Redesigning an antibody against a Paenibacillus protein

The target is a cyclic nucleotide-binding domain-containing protein from Paenibacillus.

Target sequence: MPKQRQLIEPSDFERMRVFQQPISIFLQGELIGENVIIQSHDEELVLSTIGEWYVKANCQFLSKR

Starting antibody Fv, numbered sequentially along each chain: VH: QVQLVQSGAEVKKPGSSVKVSCKASGGSFKYIVISWVRQAPGQGLEWMGWILLSKGWKNYAQKFQGRVIITADESSNTAYMELNSLKSEDTAVYYCAKIKPSESEIYTISARNPLDIWGQGTMVTVSS VL: DIVLTQTPLSLPVSLGDQASISCRSSQSLVDSNGITYLHWYLQKPGQSPKLLIYKVSNRASGVPDRFSGSGSGTDFTLKISRVEAEDLGVYFCSQSLDSGSITFGAGTKLELK

The predicted pose of the binder on its target:
Amino acid sequence: MPKQRQLIEPSDFERMRVFQQPISIFLQGELIGENVIIQSHDEELVLSTIGEWYVKANCQFLSKR
Amino acid sequence: QVQLVQSGAEVKKPGSSVKVSCKASGGSFKYIVISWVRQAPGQGLEWMGWILLSKGWKNYAQKFQGRVIITADESSNTAYMELNSLKSEDTAVYYCAKIKPSESEIYTISARNPLDIWGQGTMVTVSS
Amino acid sequence: DIVLTQTPLSLPVSLGDQASISCRSSQSLVDSNGITYLHWYLQKPGQSPKLLIYKVSNRASGVPDRFSGSGSGTDFTLKISRVEAEDLGVYFCSQSLDSGSITFGAGTKLELK
Repeated sequence: MPKQRQLIEPSDFERMRVFQQPISIFLQGELIGENVIIQSHDEELVLSTIGEWYVKANCQFLSKR
Repeated sequence: QVQLVQSGAEVKKPGSSVKVSCKASGGSFKYIVISWVRQAPGQGLEWMGWILLSKGWKNYAQKFQGRVIITADESSNTAYMELNSLKSEDTAVYYCAKIKPSESEIYTISARNPLDIWGQGTMVTVSS
Repeated sequence: DIVLTQTPLSLPVSLGDQASISCRSSQSLVDSNGITYLHWYLQKPGQSPKLLIYKVSNRASGVPDRFSGSGSGTDFTLKISRVEAEDLGVYFCSQSLDSGSITFGAGTKLELK
């Protein structure tokens, strides 16, 4: 299994958005989003392409690589 | 709690554009999402797109991509829908509607939630 | 696009009757978290649509308990246990599984015999 990387800096999120790469999203250790594609992001939120918003302060965002 | 008030009826010629406004008032919910839905006379409902007022994030229905422009003015809590290159088949009542917040959201809001508050509708008539 | 097929398109009733309206989806409306994105709206004559039932079976605020929704996957039903005059109008089902591709059924007109 490839080691997952946590997305932390704005550039981490922007890279995943631009390349439309899937991410996993955890809230307090629970997987709440799988194979999520970022449509938009800013300092507060991540918006998925299917229309879900994730609060950055409450979630961990992981890439598959 | 939130009310949506739309601009008045319009009569347009084919080939022109229309811009309908939708002002949200009466609430202070941070993440108001406005969806646009139209209804031709005697017909069903057709979704056109949505916009998050505070950030301008949006999606368009594929059918309207390239003809519809949805914008927001956060300072006035107003969403706008502009439809270009009008044809007679664009004659319809255009509704704005607010996406319902979830009762037990882990997230702030979801654009996959239903439309709980609707504006009064704006009749747009396209005729020669 | 996900197609929603409503039956019947017209439903004549007498006041006090039970009414049942079907909505069938061309594909499953269940997401990876087990949530089903099927909703019902009522549009009374001359009015804007109004949310009635959301996510299959949840009544919106102020909606009487004579309205109930049920179903799973692709097949959904709206029931009215005893039709009242204020229930007349057109009922639309809607799906929002993907917020970039929201669709509505063609509507079912509930009308007096």

All structures and binding effects here are predicted, not measured, and could be mistaken.

1. The first variant has glutamine in place of heavy-chain Asn59, a CDR-H2 residue that hydrogen-bonds to target Gln39. Predicted binding is enhanced, and this becomes the baseline. Glutamine keeps that bond and adds one to the backbone of target Thr49, probably because its extra methylene gives the amide more reach.

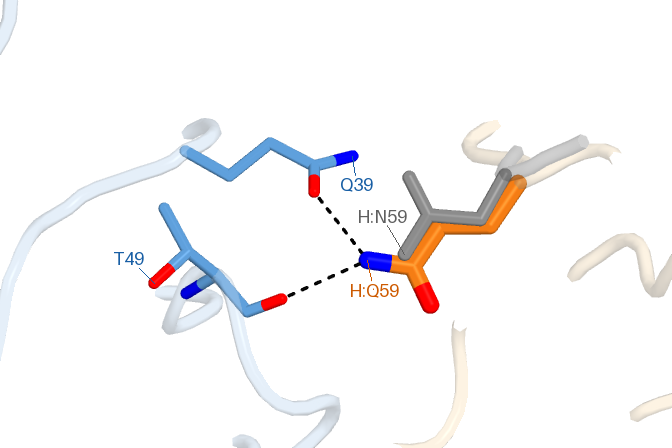
Glutamine in place of heavy-chain Asn59 beside target Gln39 and Thr49, with the old side chain gray, the new one orange and the target blue. These views use one predicted model apiece and draw its polar contacts as dashes; the text goes by what most predictions agree on, which may be fewer bonds.

2. Next is phenylalanine in place of heavy-chain Trp57, which lies in CDR-H2 against target Ser40, His41, Asp42, Leu45, Leu47 and Trp53. The modelled complex seems more loosely bound, so tryptophan stays. Phenylalanine misses Asp42, and the light chain loses contacts with target Ile50 and Gly51. The smaller ring may cover this broad patch less well.

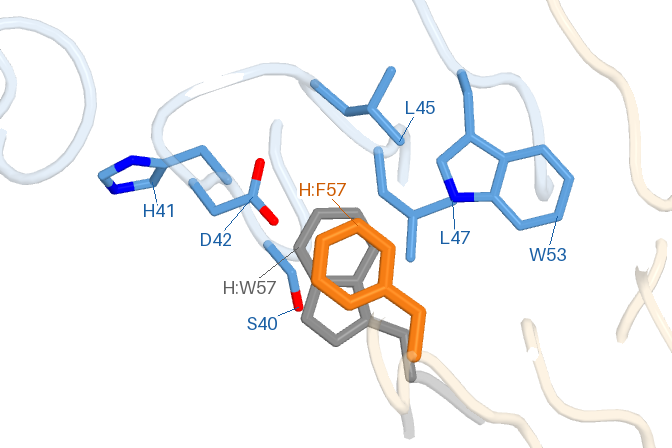
Phenylalanine in place of heavy-chain Trp57, with target Ser40, His41, Asp42, Leu45, Leu47 and Trp53.

3. In CDR-H3, this variant puts tryptophan in place of heavy-chain Ile109 and glutamine in place of heavy-chain Ser110. The isoleucine rests against target Trp53 and pairs with its backbone, while the serine hydrogen-bonds to target Glu52. The prediction is that the antibody binds worse, and the baseline stands. Those interactions all survive, and glutamine adds packing against Glu52, so the contacts don't explain the decline.

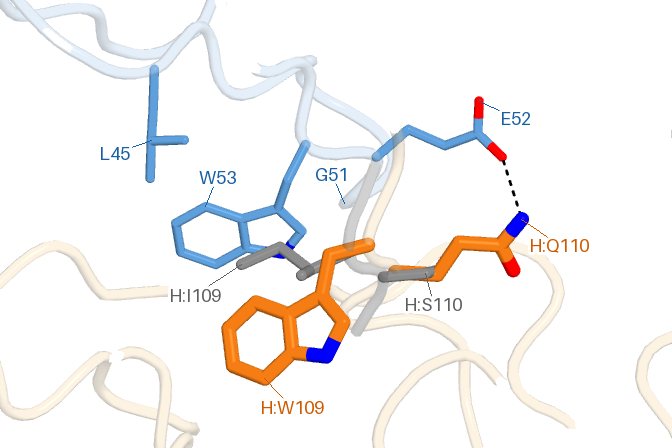
Tryptophan and glutamine in place of heavy-chain Ile109 and Ser110, near target Glu52 and Trp53.

4. Here we have methionine in place of light-chain Tyr37, which grazes target Glu52 from CDR-L1, and threonine in place of light-chain Asp98, which sits against target Ile50 in CDR-L3. Computed affinity falls far below the baseline, and both are discarded. Methionine finds no lasting contact, and threonine only brushes Ile50. Loosening the light chain's small foothold may be costly, though either substitution could be responsible.

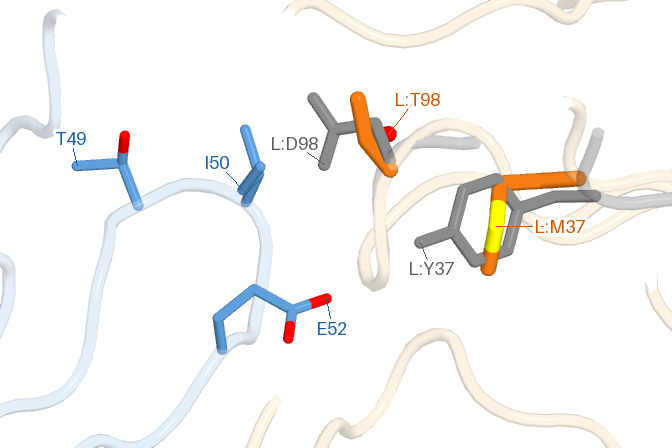
Threonine and methionine in place of light-chain Asp98 and Tyr37, with target Thr49, Ile50 and Glu52.

5. This variant has arginine in place of heavy-chain Thr108, which leans on target Tyr54, and tyrosine in place of heavy-chain Ile109, the partner of target Trp53. Predicted binding is enhanced, and the pair joins the baseline. Both positions keep their contacts, and arginine also hydrogen-bonds to the backbone of target Ile32.

Arginine's reach to another strand and tyrosine's aromatic face could each help, but their effects can't be separated. The gain comes even though heavy-chain Lys30 loses its salt bridge to target Glu44, and heavy-chain Trp50 and Trp57 lose touch with target Trp53.

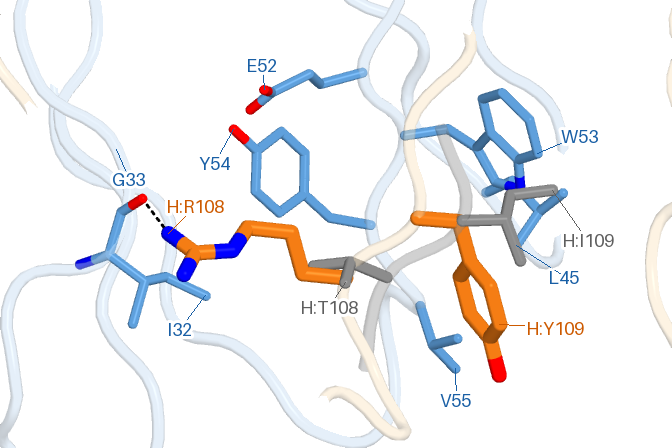
Arginine and tyrosine in place of heavy-chain Thr108 and Ile109, with target Ile32, Trp53 and Tyr54.

6. Now aspartate goes in place of heavy-chain Tyr31, and isoleucine in place of heavy-chain Tyr107. From CDR-H1, Tyr31 touches target Leu45 and Trp53, while Tyr107 meets target Leu27 and Asn58 and pairs with the backbone of Val55. The complex is expected to be looser, so both tyrosines remain. Aspartate holds no stable contact, and isoleucine keeps only Leu27. Losing either ring could matter, and a carboxylate seems ill suited to a hydrophobic patch near target Glu44.

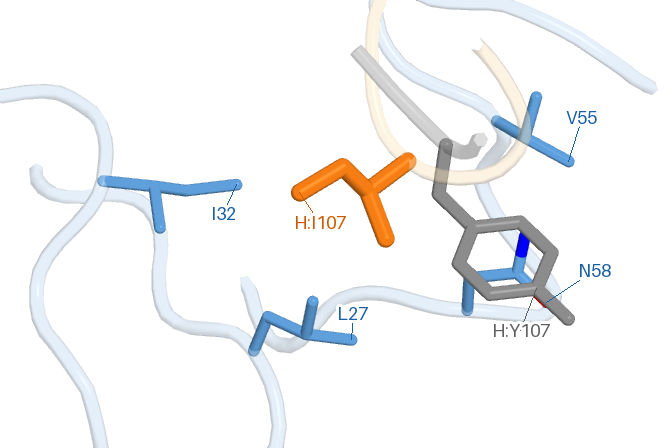
Isoleucine in place of heavy-chain Tyr107, with target Leu27, Ile32, Val55 and Asn58.

7. This variant puts glycine in place of both heavy-chain Arg108, which contacts target Ile32 and Tyr54, and heavy-chain Ser110, which lies against target Glu52. The model suggests worse binding, and the baseline is unchanged. The glycines merely skim the target strand from Gly51 to Val55. Lost side-chain contacts and a floppier CDR-H3 probably outweigh gains elsewhere, including the restored salt bridge from heavy-chain Lys30.

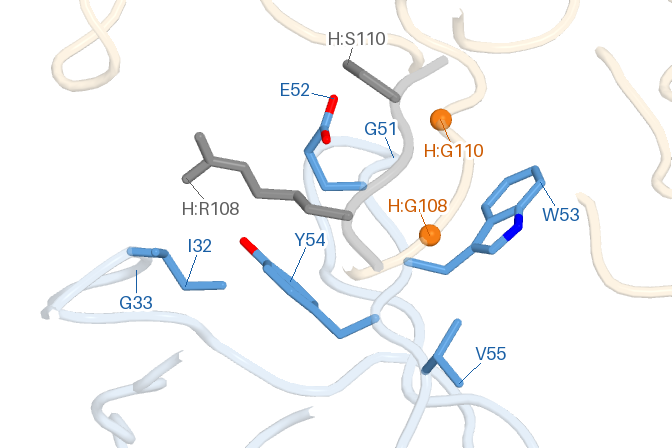
Glycines in place of heavy-chain Arg108 and Ser110, with target Ile32, Glu52, Trp53 and Tyr54.

8. Phenylalanine in place of heavy-chain Trp57 returns on the current baseline, where the tryptophan covers target Ser40, His41, Asp42, Leu45 and Leu47. Predicted affinity drops sharply, and tryptophan is kept. Phenylalanine touches the same residues, so the contacts alone don't account for the drop. Perhaps the larger indole fits them more snugly.

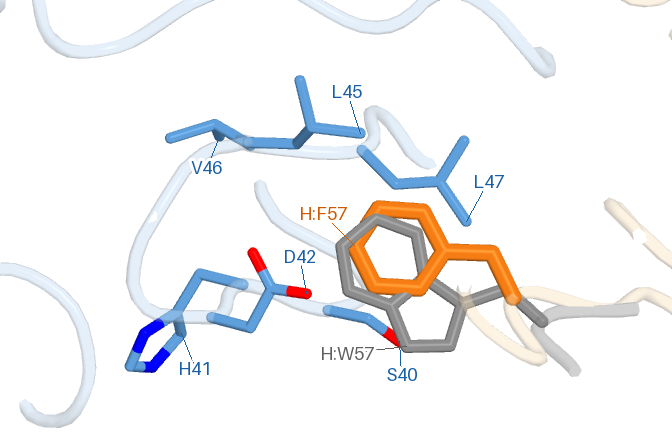
Phenylalanine in place of heavy-chain Trp57, beside target Ser40, His41, Asp42, Leu45 and Leu47.

9. Next come histidine in place of heavy-chain Tyr107 and alanine in place of light-chain Ser99. The tyrosine contacts target Leu27, Val55 and Asn58, and the serine, in CDR-L3, hydrogen-bonds to the backbone of target Ile50 and Gly51. Computed binding is enhanced, making this the new baseline.

Histidine preserves the tyrosine's contacts, while alanine retains only the backbone-to-backbone bond with Ile50. No new contact explains the gain, but the serine hydroxyl appears dispensable. Its bonds may not repay the cost of shedding water.

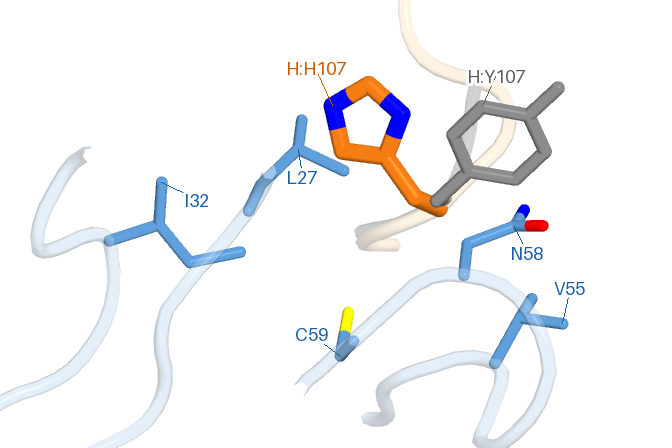
Histidine in place of heavy-chain Tyr107, with target Leu27, Val55 and Asn58.

10. This variant puts tyrosine back in place of heavy-chain His107, beside target Leu27, Val55 and Asn58. It also has alanine in place of light-chain Gly100, which has no persistent target contact. The modelled complex seems more loosely bound, and neither is adopted. Tyrosine matches histidine's contacts, and alanine just grazes target Thr49. CDR-L3 may need glycine's backbone freedom, although this pair can't establish that.

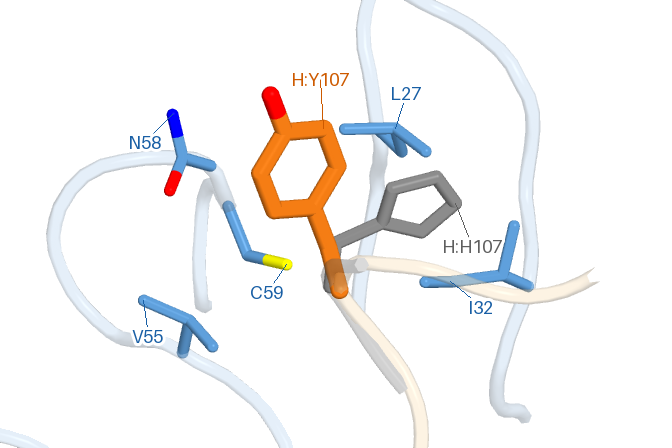
Tyrosine in place of heavy-chain His107, with target Leu27, Val55 and Asn58.

11. Here tyrosine goes in place of heavy-chain Leu52, a CDR-H2 residue nestled against target Trp53. The antibody is predicted to bind worse, so leucine stays. Tyrosine reaches both Trp53 and Leu45 on the target, but heavy-chain Tyr31 loses its hold on those same residues. The bulkier ring seems to displace a useful neighbor, even as other heavy-chain residues gain contact with Trp53.

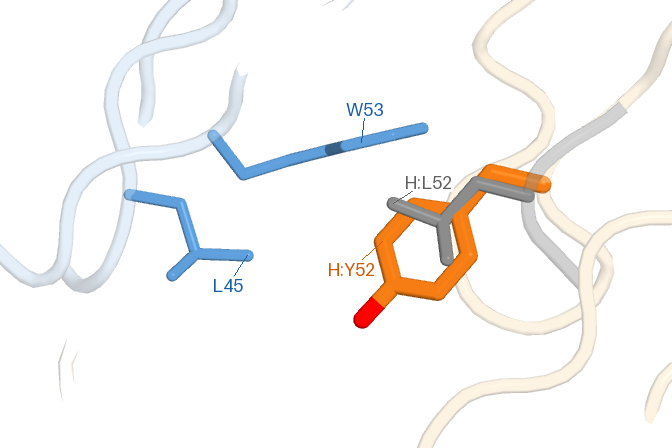
Tyrosine in place of heavy-chain Leu52, with target Leu45 and Trp53.

12. This variant has tryptophan in place of heavy-chain Tyr31 and proline in place of light-chain Asp98. The tyrosine hydrogen-bonds to target Glu44 and touches Leu45 and Trp53, while the aspartate abuts target Ile50. Expected affinity is greatly diminished, and the baseline holds.

Tryptophan keeps the packing but lacks the hydrogen bond, and proline drifts from Ile50. Heavy-chain Ser110 and Arg112 also lose contacts with target Glu52, and Arg112 with Ile50. The disturbance could stem from tryptophan's bulk, proline's rigid backbone or both.

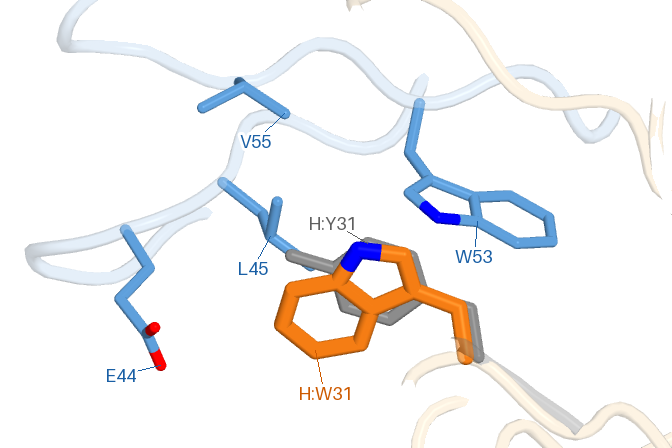
Tryptophan in place of heavy-chain Tyr31, with target Glu44, Leu45 and Trp53.

13. Now asparagine goes in place of light-chain Asp98, the neighbor of target Ile50. Predicted binding is essentially preserved, and aspartate remains in the baseline. Asparagine has nearly the same shape and makes the same contact, suggesting that fit matters more here than negative charge.

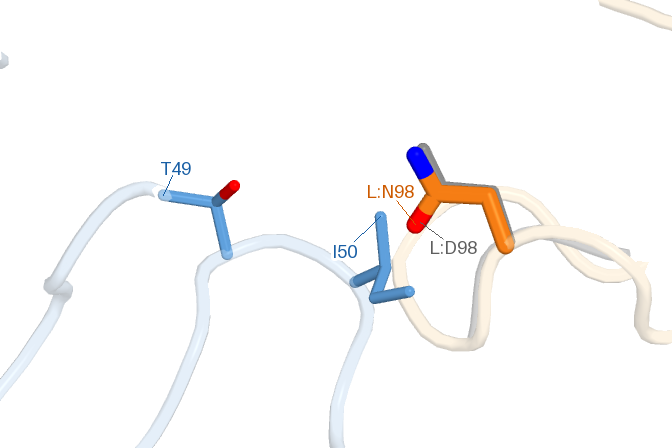
Asparagine in place of light-chain Asp98, with target Thr49 and Ile50.

14. This variant combines tyrosine in place of heavy-chain His107, which contacts target Leu27, Val55 and Asn58, with asparagine in place of light-chain Asp98, next to target Ile50. The modelled complex seems about as tightly bound, and the baseline is retained. Existing contacts persist, and tyrosine adds packing against Val55.

Since asparagine alone is neutral, the two rings look interchangeable at heavy-chain 107. That points indirectly to light-chain Ala99 for the gain in variant 9, and to light-chain Ala100 for the loss in variant 10.

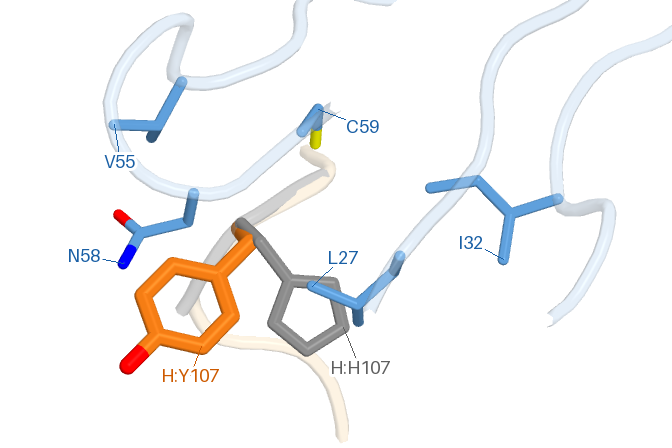
Tyrosine in place of heavy-chain His107, near target Leu27, Ile32, Val55 and Asn58.

15. Phenylalanine goes in place of heavy-chain Trp57 once again, where the indole spans target Ser40, His41, Asp42, Leu45 and Leu47. The prediction is for weaker binding, and tryptophan stays. Phenylalanine loses Ser40 and Asp42, and the hydrogen bonds from heavy-chain Tyr31, His107 and Arg108 disappear. The large ring may help seat the whole antibody.

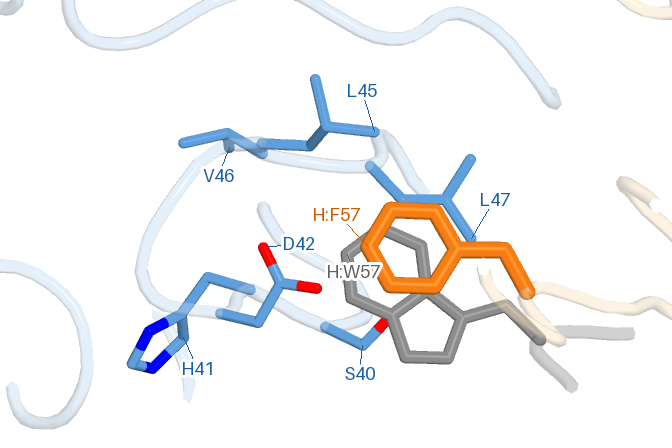
Phenylalanine in place of heavy-chain Trp57, among target Ser40, His41, Asp42, Leu45 and Leu47.

The best design is variant 9, which carries heavy-chain Gln59, His107, Arg108 and Tyr109, plus light-chain Ala99. It is predicted to bind far better than the starting antibody, with a confidently modelled interface.

Final sequence: VH: QVQLVQSGAEVKKPGSSVKVSCKASGGSFKYIVISWVRQAPGQGLEWMGWILLSKGWKQYAQKFQGRVIITADESSNTAYMELNSLKSEDTAVYYCAKIKPSESEIHRYSARNPLDIWGQGTMVTVSS VL: DIVLTQTPLSLPVSLGDQASISCRSSQSLVDSNGITYLHWYLQKPGQSPKLLIYKVSNRASGVPDRFSGSGSGTDFTLKISRVEAEDLGVYFCSQSLDAGSITFGAGTKLELK

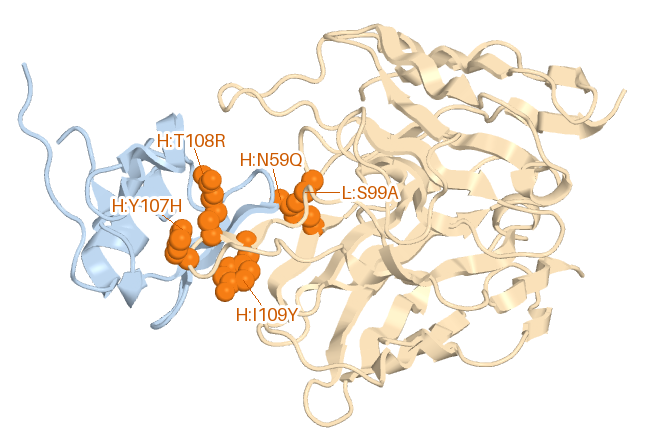
The whole final complex, with the target pale blue, the antibody pale orange and the side chains that differ from the start as orange spheres.

For this target, the predictions favor a CDR-H3 that pairs with the backbone of target Gly51, Trp53 and Val55. Along that loop, the preferred heavy-chain residues are histidine or tyrosine at 107, arginine and tyrosine together at 108 and 109, and serine at 110. Heavy-chain Arg112, never varied, forms a salt bridge with target Glu52.

Around target Leu45, Leu47 and Trp53, the models favor a broad tryptophan at heavy-chain 57, a smaller leucine at 52 and tyrosine at 31. At the polar rim, heavy-chain Gln59 bridges target Gln39 and Thr49, while the untested heavy-chain Lys55 pairs with target Asp42 and Glu44. Near target Ile50, the light chain does best with aspartate or asparagine at 98, alanine at 99 and probably glycine at 100.

The clearest substitutions to avoid are phenylalanine at heavy-chain 57 and tyrosine at heavy-chain 52. On evidence from paired substitutions only, the predictions also discourage glycines at heavy-chain 108 and 110, tryptophan with glutamine at heavy-chain 109 and 110, replacing heavy-chain Tyr31, and threonine or proline at light-chain 98.